# Minibinder design against Veg protein from Bacillota

Target sequence: MGEREELIRIRSALEKSVGQKVRLTAKKGRKKAVVRHGVIEETFPSIFTVKLDNTIEQLPSSSRRVSYSYTDILTKVIEIAKC

Starting binder sequence: NLEEIREMLRALKKYLRKVEESPEDPEFDFNLIEKLIKSVEKYLSEAPDSKEAEKLRKELEKYKKEYKELKEKFENQ

Here is the predicted structure of the unmutated complex.
Amino acid sequence: MGEREELIRIRSALEKSVGQKVRLTAKKGRKKAVVRHGVIEETFPSIFTVKLDNTIEQLPSSSRRVSYSYTDILTKVIEIAKC
Amino acid sequence: NLEEIREMLRALKKYLRKVEESPEDPEFDFNLIEKLIKSVEKYLSEAPDSKEAEKLRKELEKYKKEYKELKEKFENQ
């Protein structure tokens, strides 16, 4: 079963989840994880965007939007869960 | 496959035009454009050589040039 078939499946799931509240866990090495909460905003053919919650406990930023590729989900660079 | 590349190029063009007209969040917007460009480059590097693929490479180069000009204008303001 190919990587391409799984990427298609991931993209389809994200397209159906626009507007869904999610928890995003990004791994930065073996012992570090960054947890963010937000709403899936928009999908592109290879990339999706998330509008992050405006919480004071998250790192200050001029941007409350982030983007990830579907490959990032496939390789578990980012883990995504409904919340 | 070439249809996915065409779809990505349409998304790149649409987003580039949006940002040229009215950037809302320049740091995020430019990063997203760069990711879209890199995604097209990756798919093109895996595509077999063909006249269709070469047309798509030329189209990508056009958008890369337009993006470079946009970025320079923003940095010079």

All structures and outcomes described here came from computational prediction, and none was measured in an experiment.

## Helix 1 beside the target's Pro45

Trial 1 made the mutation E7R in the starting design, the first baseline. The binder's Glu7 had formed a salt bridge with target Arg11 and rested against target Pro45. Predicted affinity fell. Arg7 only grazed Pro45, and the binder's Glu4 switched from target Arg4 to Arg11. A positive charge probably suited this arginine-bearing patch poorly.

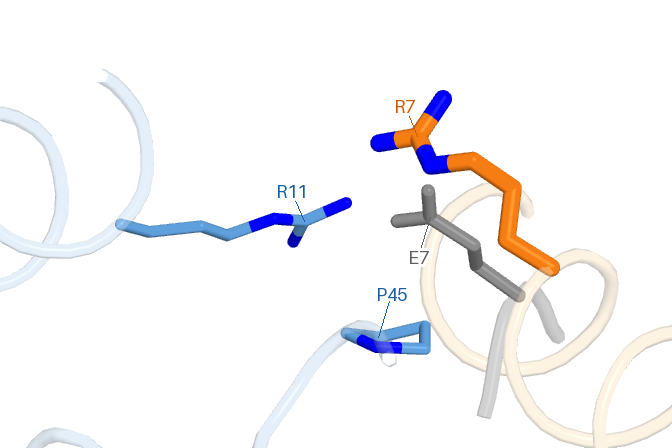
E7R near target Arg11 and Pro45, with the old side chain gray, the new one orange and target residues blue. The close-ups each come from a single predicted structure, whose polar contacts are dashed; the text goes by what most predictions agree on, which may be fewer bonds.

In trial 2, A11T replaced a binder alanine that sat against target Pro45. The modelled interface deteriorated sharply. Thr11 met target Phe44 instead, while the binder's Leu36 lost touch with that ring. The larger, branched side chain may have crowded a close fit.

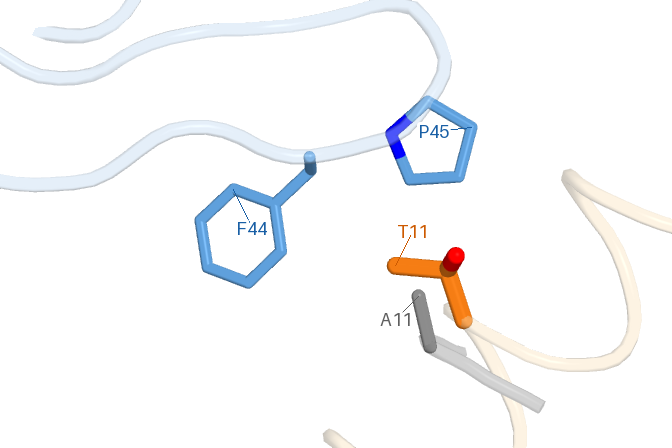
A11T with target Phe44 and Pro45.

## Helix 2 and the target's strands

Trial 3 tested K35W, at a binder lysine that hydrogen-bonded to target Ser67, including its backbone. The variant was expected to be a much weaker binder, and it could not be placed reliably on the target. Tryptophan likely lacked the flexible reach and charged tip that served Ser67.

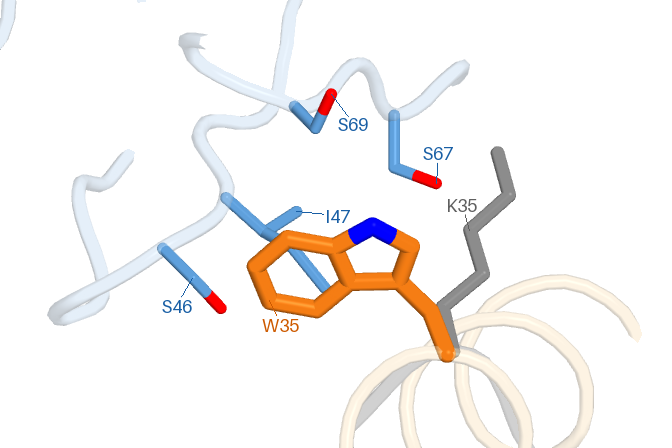
K35W laid onto the earlier design's pose, with target Ser46, Ile47, Ser67 and Ser69.

Trial 4 combined N1Q, A11V and F28E. On the binder, Asn1 had brushed target Arg4, Ala11 had met Pro45, and Phe28 had lain across Thr49, Arg65, Val66 and Ser67. Predicted affinity dropped steeply, and the binding position became uncertain. Losing the broad aromatic contact or crowding position 11 could each have contributed.

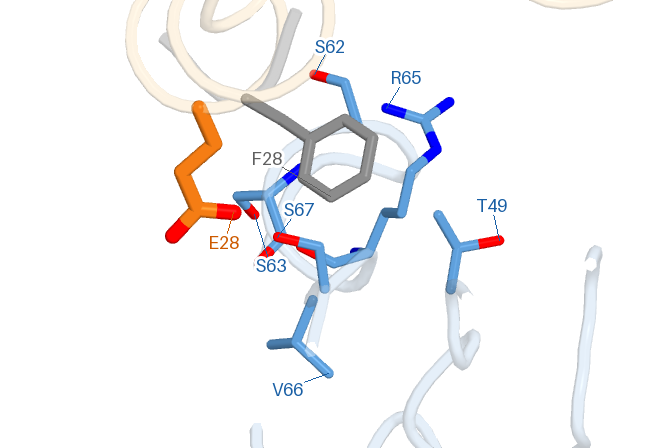
F28E with target Thr49, Ser62, Ser63, Arg65, Val66 and Ser67.

## The target's Phe44–Ser46 loop and its surroundings

M8D, Y15T and N31Y made up trial 5. The binder's Met8 had leaned on target Pro45, Tyr15 on Phe44, and Asn31 lightly on Ser67. The set was predicted to diminish binding greatly, and no dependable complex emerged. Shorter side chains at 8 and 15 may have uncovered the target's loop, though neither was isolated here.

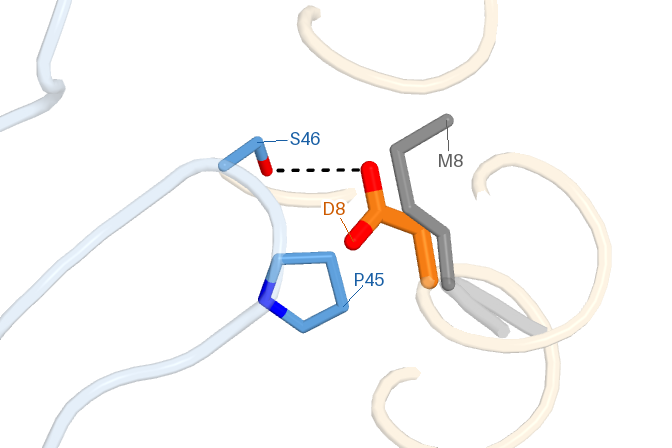
M8D with target Pro45 and Ser46.

Trial 6 changed the same methionine beside target Pro45 by itself, with M8E. The modelled interface improved, and this variant became the baseline. Glu8 kept the Pro45 contact and added hydrogen bonds to target Ser46, including its backbone. Glutamate apparently offered a similar length to methionine, with a tip able to accept hydrogen bonds.

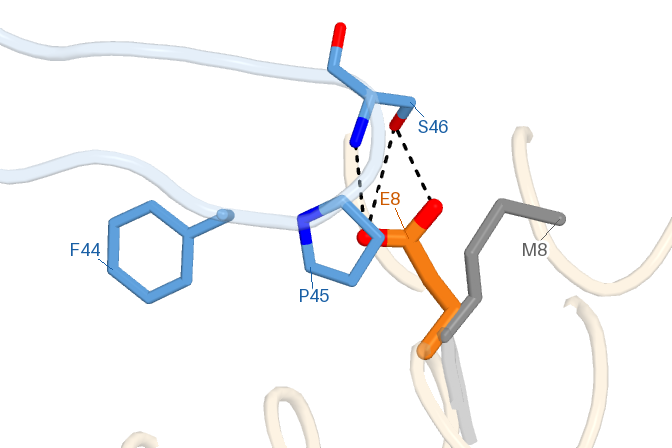
M8E with target Phe44, Pro45 and Ser46.

Trial 7 applied E7R, E8S and L36E to the new baseline. The binder's Glu7 had paired with target Arg11, Glu8 had bonded to Ser46, and Leu36 had covered Phe44 and Ile47. Predicted affinity fell heavily, with no trustworthy placement. E7R had already been unfavorable alone, and the others plausibly added a side chain too short for Ser46 and a charge on a hydrophobic patch.

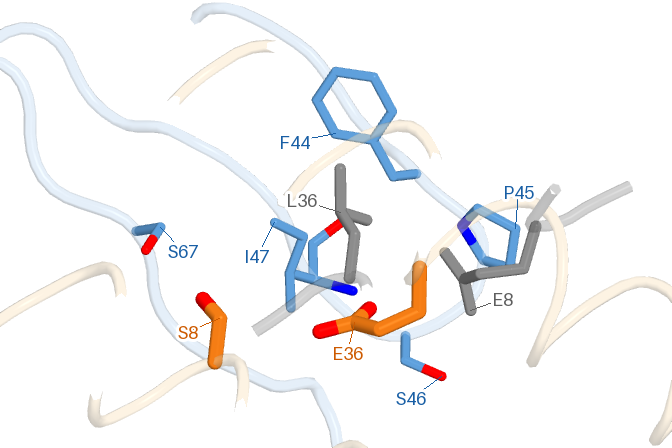
L36E and E8S with target Phe44, Pro45, Ser46, Ile47 and Ser67.

Trial 8 brought together E4F, E8R and F28L. The binder's Glu4 had paired with target Arg4, Glu8 had held Ser46, and Phe28 had spanned Thr49 and Arg65 to Ser67. A far weaker binder was expected, and its position was unresolved. With two acids and an aromatic ring removed together, no single cause could be assigned.

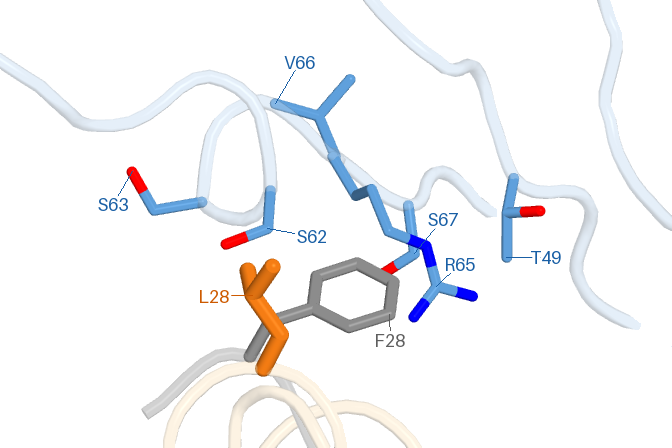
F28L laid onto the earlier design's pose, with target Thr49, Ser62, Ser63, Arg65, Val66 and Ser67.

In trial 9, L32R replaced a binder leucine nestled against target Phe44 and Ile47. This was predicted to diminish binding severely, leaving no credible arrangement of the pair. A long, charged side chain was probably hard to bury against these nonpolar residues.

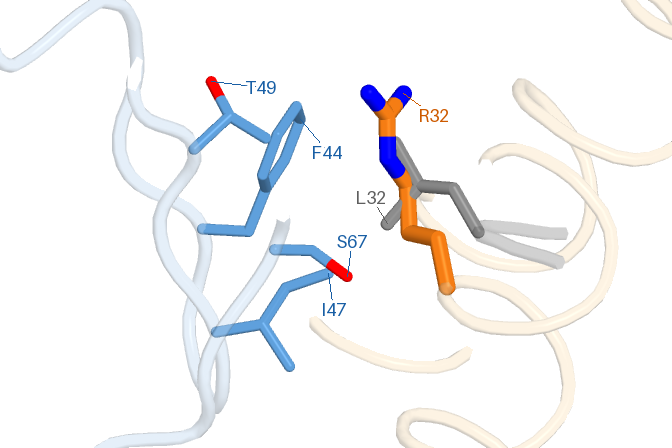
L32R with target Phe44, Ile47, Thr49 and Ser67.

Trial 10 made D25E in a binder loop, where Asp25 had touched target Ser63. Predicted affinity was essentially unchanged, and the baseline stayed. Glu25 lay against target Arg65 instead, apparently trading one peripheral contact for another.

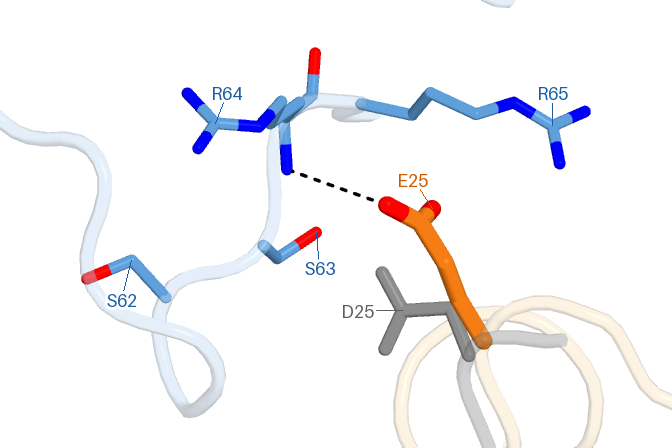
D25E with target Ser62, Ser63, Arg64 and Arg65.

Trial 11 joined E8Q, F28V and S39G. The binder's Glu8 and Ser39 had both hydrogen-bonded to target Ser46, while Phe28 had covered the strand surface around Val66. The modelled interface deteriorated badly, and no convincing binding position remained. Altering both partners of Ser46 while shrinking the ring may have loosened both areas at once.

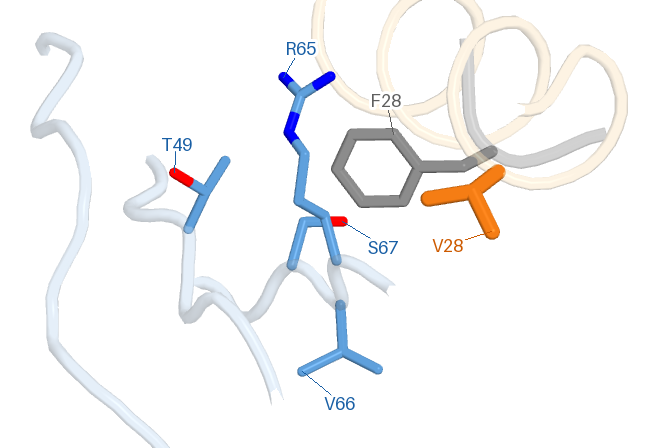
F28V with target Thr49, Arg65, Val66 and Ser67.

E7Q, L32F and L36M followed in trial 12. The binder's Glu7 had engaged target Arg11 and Pro45, and both leucines had contacted Phe44 and Ile47. The variant was expected to be a weaker binder. Phe32 and Met36 kept those hydrophobic contacts, with Phe32 also reaching target Thr49, but Gln7 retained only Pro45. Elsewhere, binder Glu4 moved from target Arg4 to Arg11, binder Tyr15 left Phe44 for Arg65, and binder Asp29 lost its salt bridge to Arg65. The lost charge pairs may have outweighed the added packing.

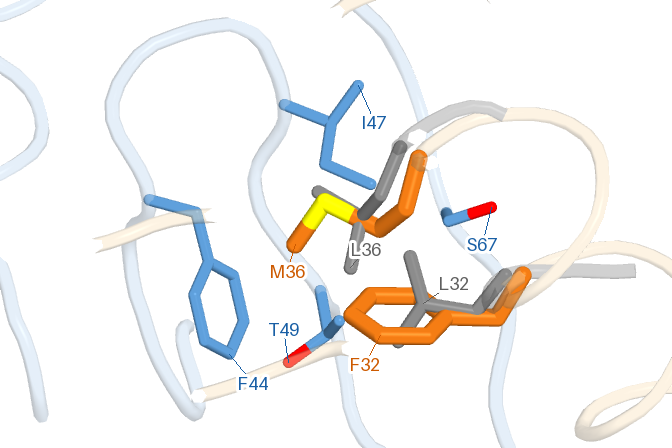
L32F and L36M with target Phe44, Ile47, Thr49 and Ser67.

Trial 13 comprised E8I, N31Q and K35T. The binder's Glu8 had bonded to target Ser46, Asn31 had skimmed Ser67, and Lys35 had bonded to Ser67 while lying on Ile47. Predicted affinity fell a long way. Ile8 kept only Pro45, Gln31 found no lasting partner, and Thr35 scarcely reached Ile47. The loss of these hydrogen bonds to both target serines was the likely cost.

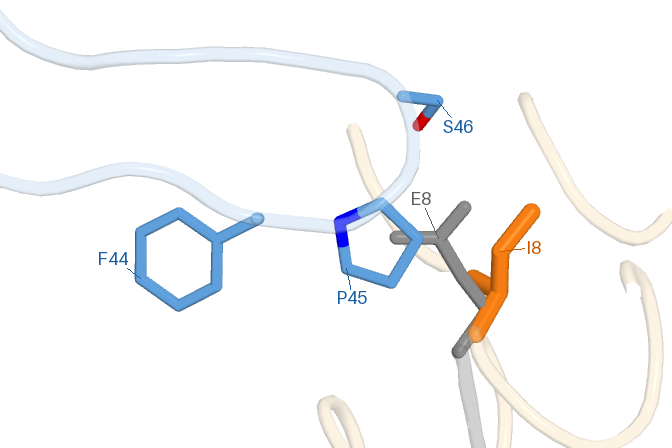
E8I with target Phe44, Pro45 and Ser46.

Trial 14 used E8D to shorten the binder glutamate that contacted target Pro45 and Ser46. The modelled interface deteriorated markedly. Asp8 still touched Pro45 but no longer bonded to Ser46, and new links from binder Lys14 and Tyr15 to target Glu42 did not compensate. Since the charge was preserved and even methionine had been tolerated, reach appeared to matter more than charge alone.

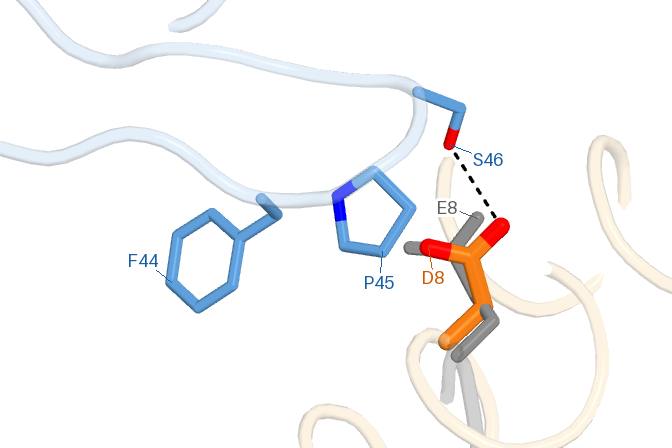
E8D with target Phe44, Pro45 and Ser46.

## Helix 2 and the interface rim

In trial 15, K35E reversed the charge of the binder lysine that lay on target Ile47 and bonded to Ser67. It was predicted to diminish binding. Glu35 kept a hydrogen bond to Ser67 but lost the backbone bond and the Ile47 contact. Lysine can donate a hydrogen bond to a backbone carbonyl and glutamate cannot, which may explain the difference.

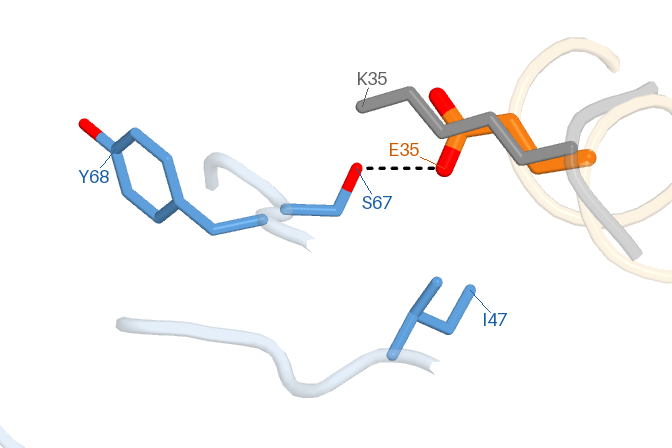
K35E with target Ile47, Ser67 and Tyr68.

Trial 16 combined E4D, E34L and L36M. The binder's Glu4 had paired with target Arg4, Glu34 had no regular partner on the target, and Leu36 had covered Phe44 and Ile47. Predicted affinity rose, and all three mutations were carried into the baseline. Asp4 kept the salt bridge, Leu34 stayed clear of the target, and Met36 contacted only Phe44. Binder Glu8 and Lys35 also lost their packing against target Pro45 and Ile47, respectively. These contacts did not explain the gain, and no one mutation could be credited.

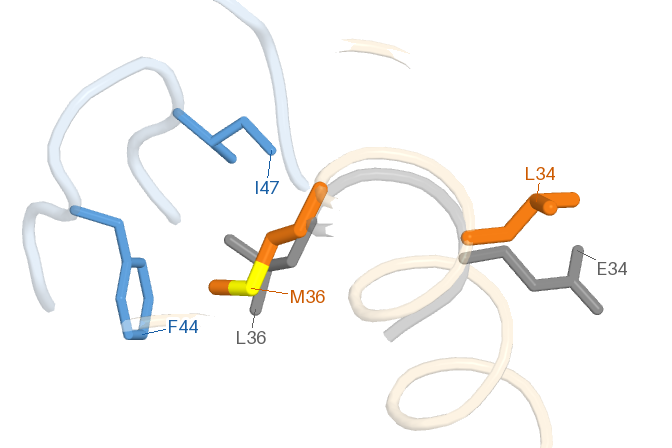
L36M and E34L with target Phe44 and Ile47.

Trial 17 tested L32A, trimming the binder leucine that sat against target Phe44 and Ile47. Predicted affinity held about level, and the baseline was retained. Ala32 only brushed target Ile47 and Ser67, but binder Met36 now reached Ile47, perhaps making up for it. Binder Ser39 lost its bond to target Ser46, while binder Glu8 settled against Ser46 and binder Lys42 paired with target Glu3. Position 32 seemed to tolerate a smaller nonpolar residue far better than arginine.

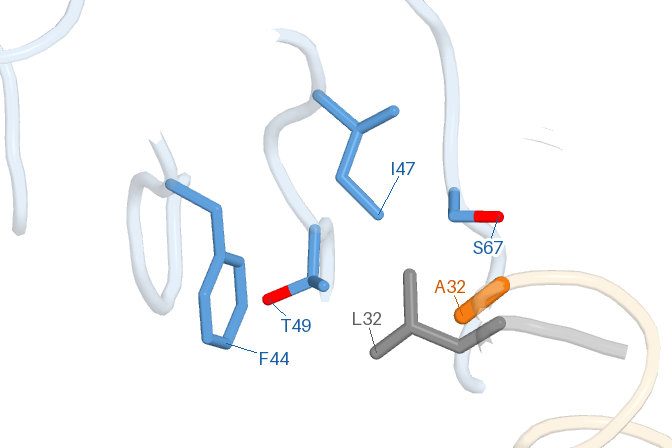
L32A with target Phe44, Ile47, Thr49 and Ser67.

In trial 18, I37L altered a binder residue with no sustained target contact. The modelled interface deteriorated. Leu37 made no such contact either, but binder Lys18 came close to the like-charged target Arg65. A shift in the binder's internal packing could have been responsible, although the contacts left this unclear.

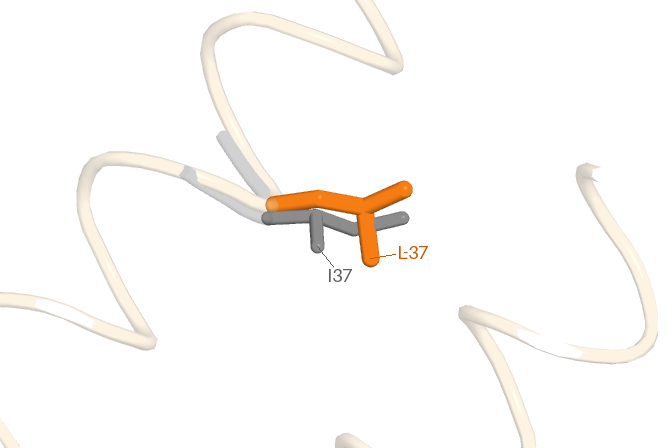
I37L, with no target residue close enough to be drawn.

Trial 19 grouped Y43M, L56Y and F74Y. The binder's Tyr43 had just reached target Ser46, while Leu56 and Phe74 in helix 3 had no stable target contacts. The variant was expected to bind about as well as the baseline, which stayed in place. None of the new residues engaged the target, consistent with the lack of effect.

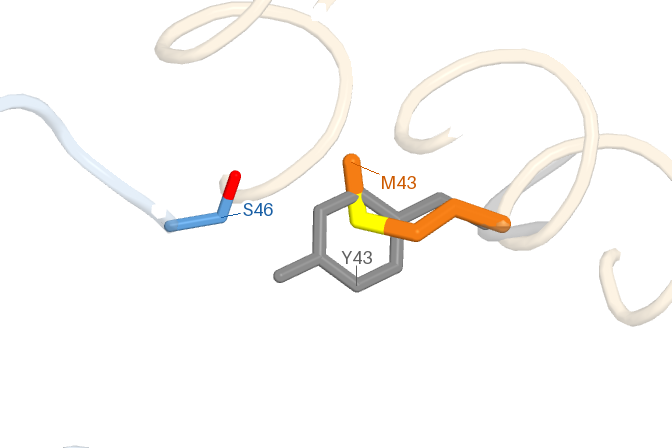
Y43M with target Ser46.

## The resulting interface

The best design came from trial 16 and carried E4D, M8E, E34L and L36M. It was expected to be a much stronger binder than the starting design, and its interface was predicted with confidence.

Final binder sequence: NLEDIREELRALKKYLRKVEESPEDPEFDFNLILKMIKSVEKYLSEAPDSKEAEKLRKELEKYKKEYKELKEKFENQ

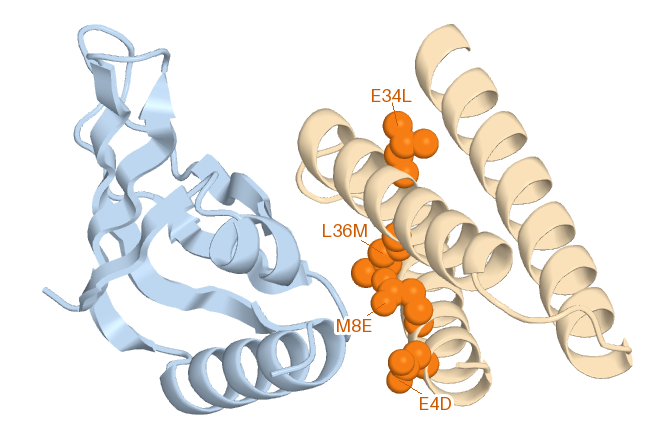
The whole final complex, with the target pale blue, the binder pale orange and side chains that differ from the start as orange spheres.

## What the target wanted from a binder

On binder helix 1, the predictions favored acids at 4 and 7 opposite target Arg4 and Arg11, a glutamate at 8 long enough to hydrogen-bond to Ser46, and a small alanine at 11 against Pro45.

On helix 2, they favored lysine at 35 for target Ser67 and nonpolar residues at 32 and 36 over Phe44 and Ile47, with leucine or alanine serving at 32. Binder Phe28 on the target's strands, Tyr15 on Phe44 and Ser39 at Ser46 also looked worth keeping, though they were changed only alongside other mutations. Binder Asp29 supplied a salt bridge to target Arg65 but was never varied.

The predictions argued against arginine at binder positions 7 or 32, aspartate at 8, threonine at 11, tryptophan or glutamate at 35, and leucine at 37, even though that position made no steady contact with the target.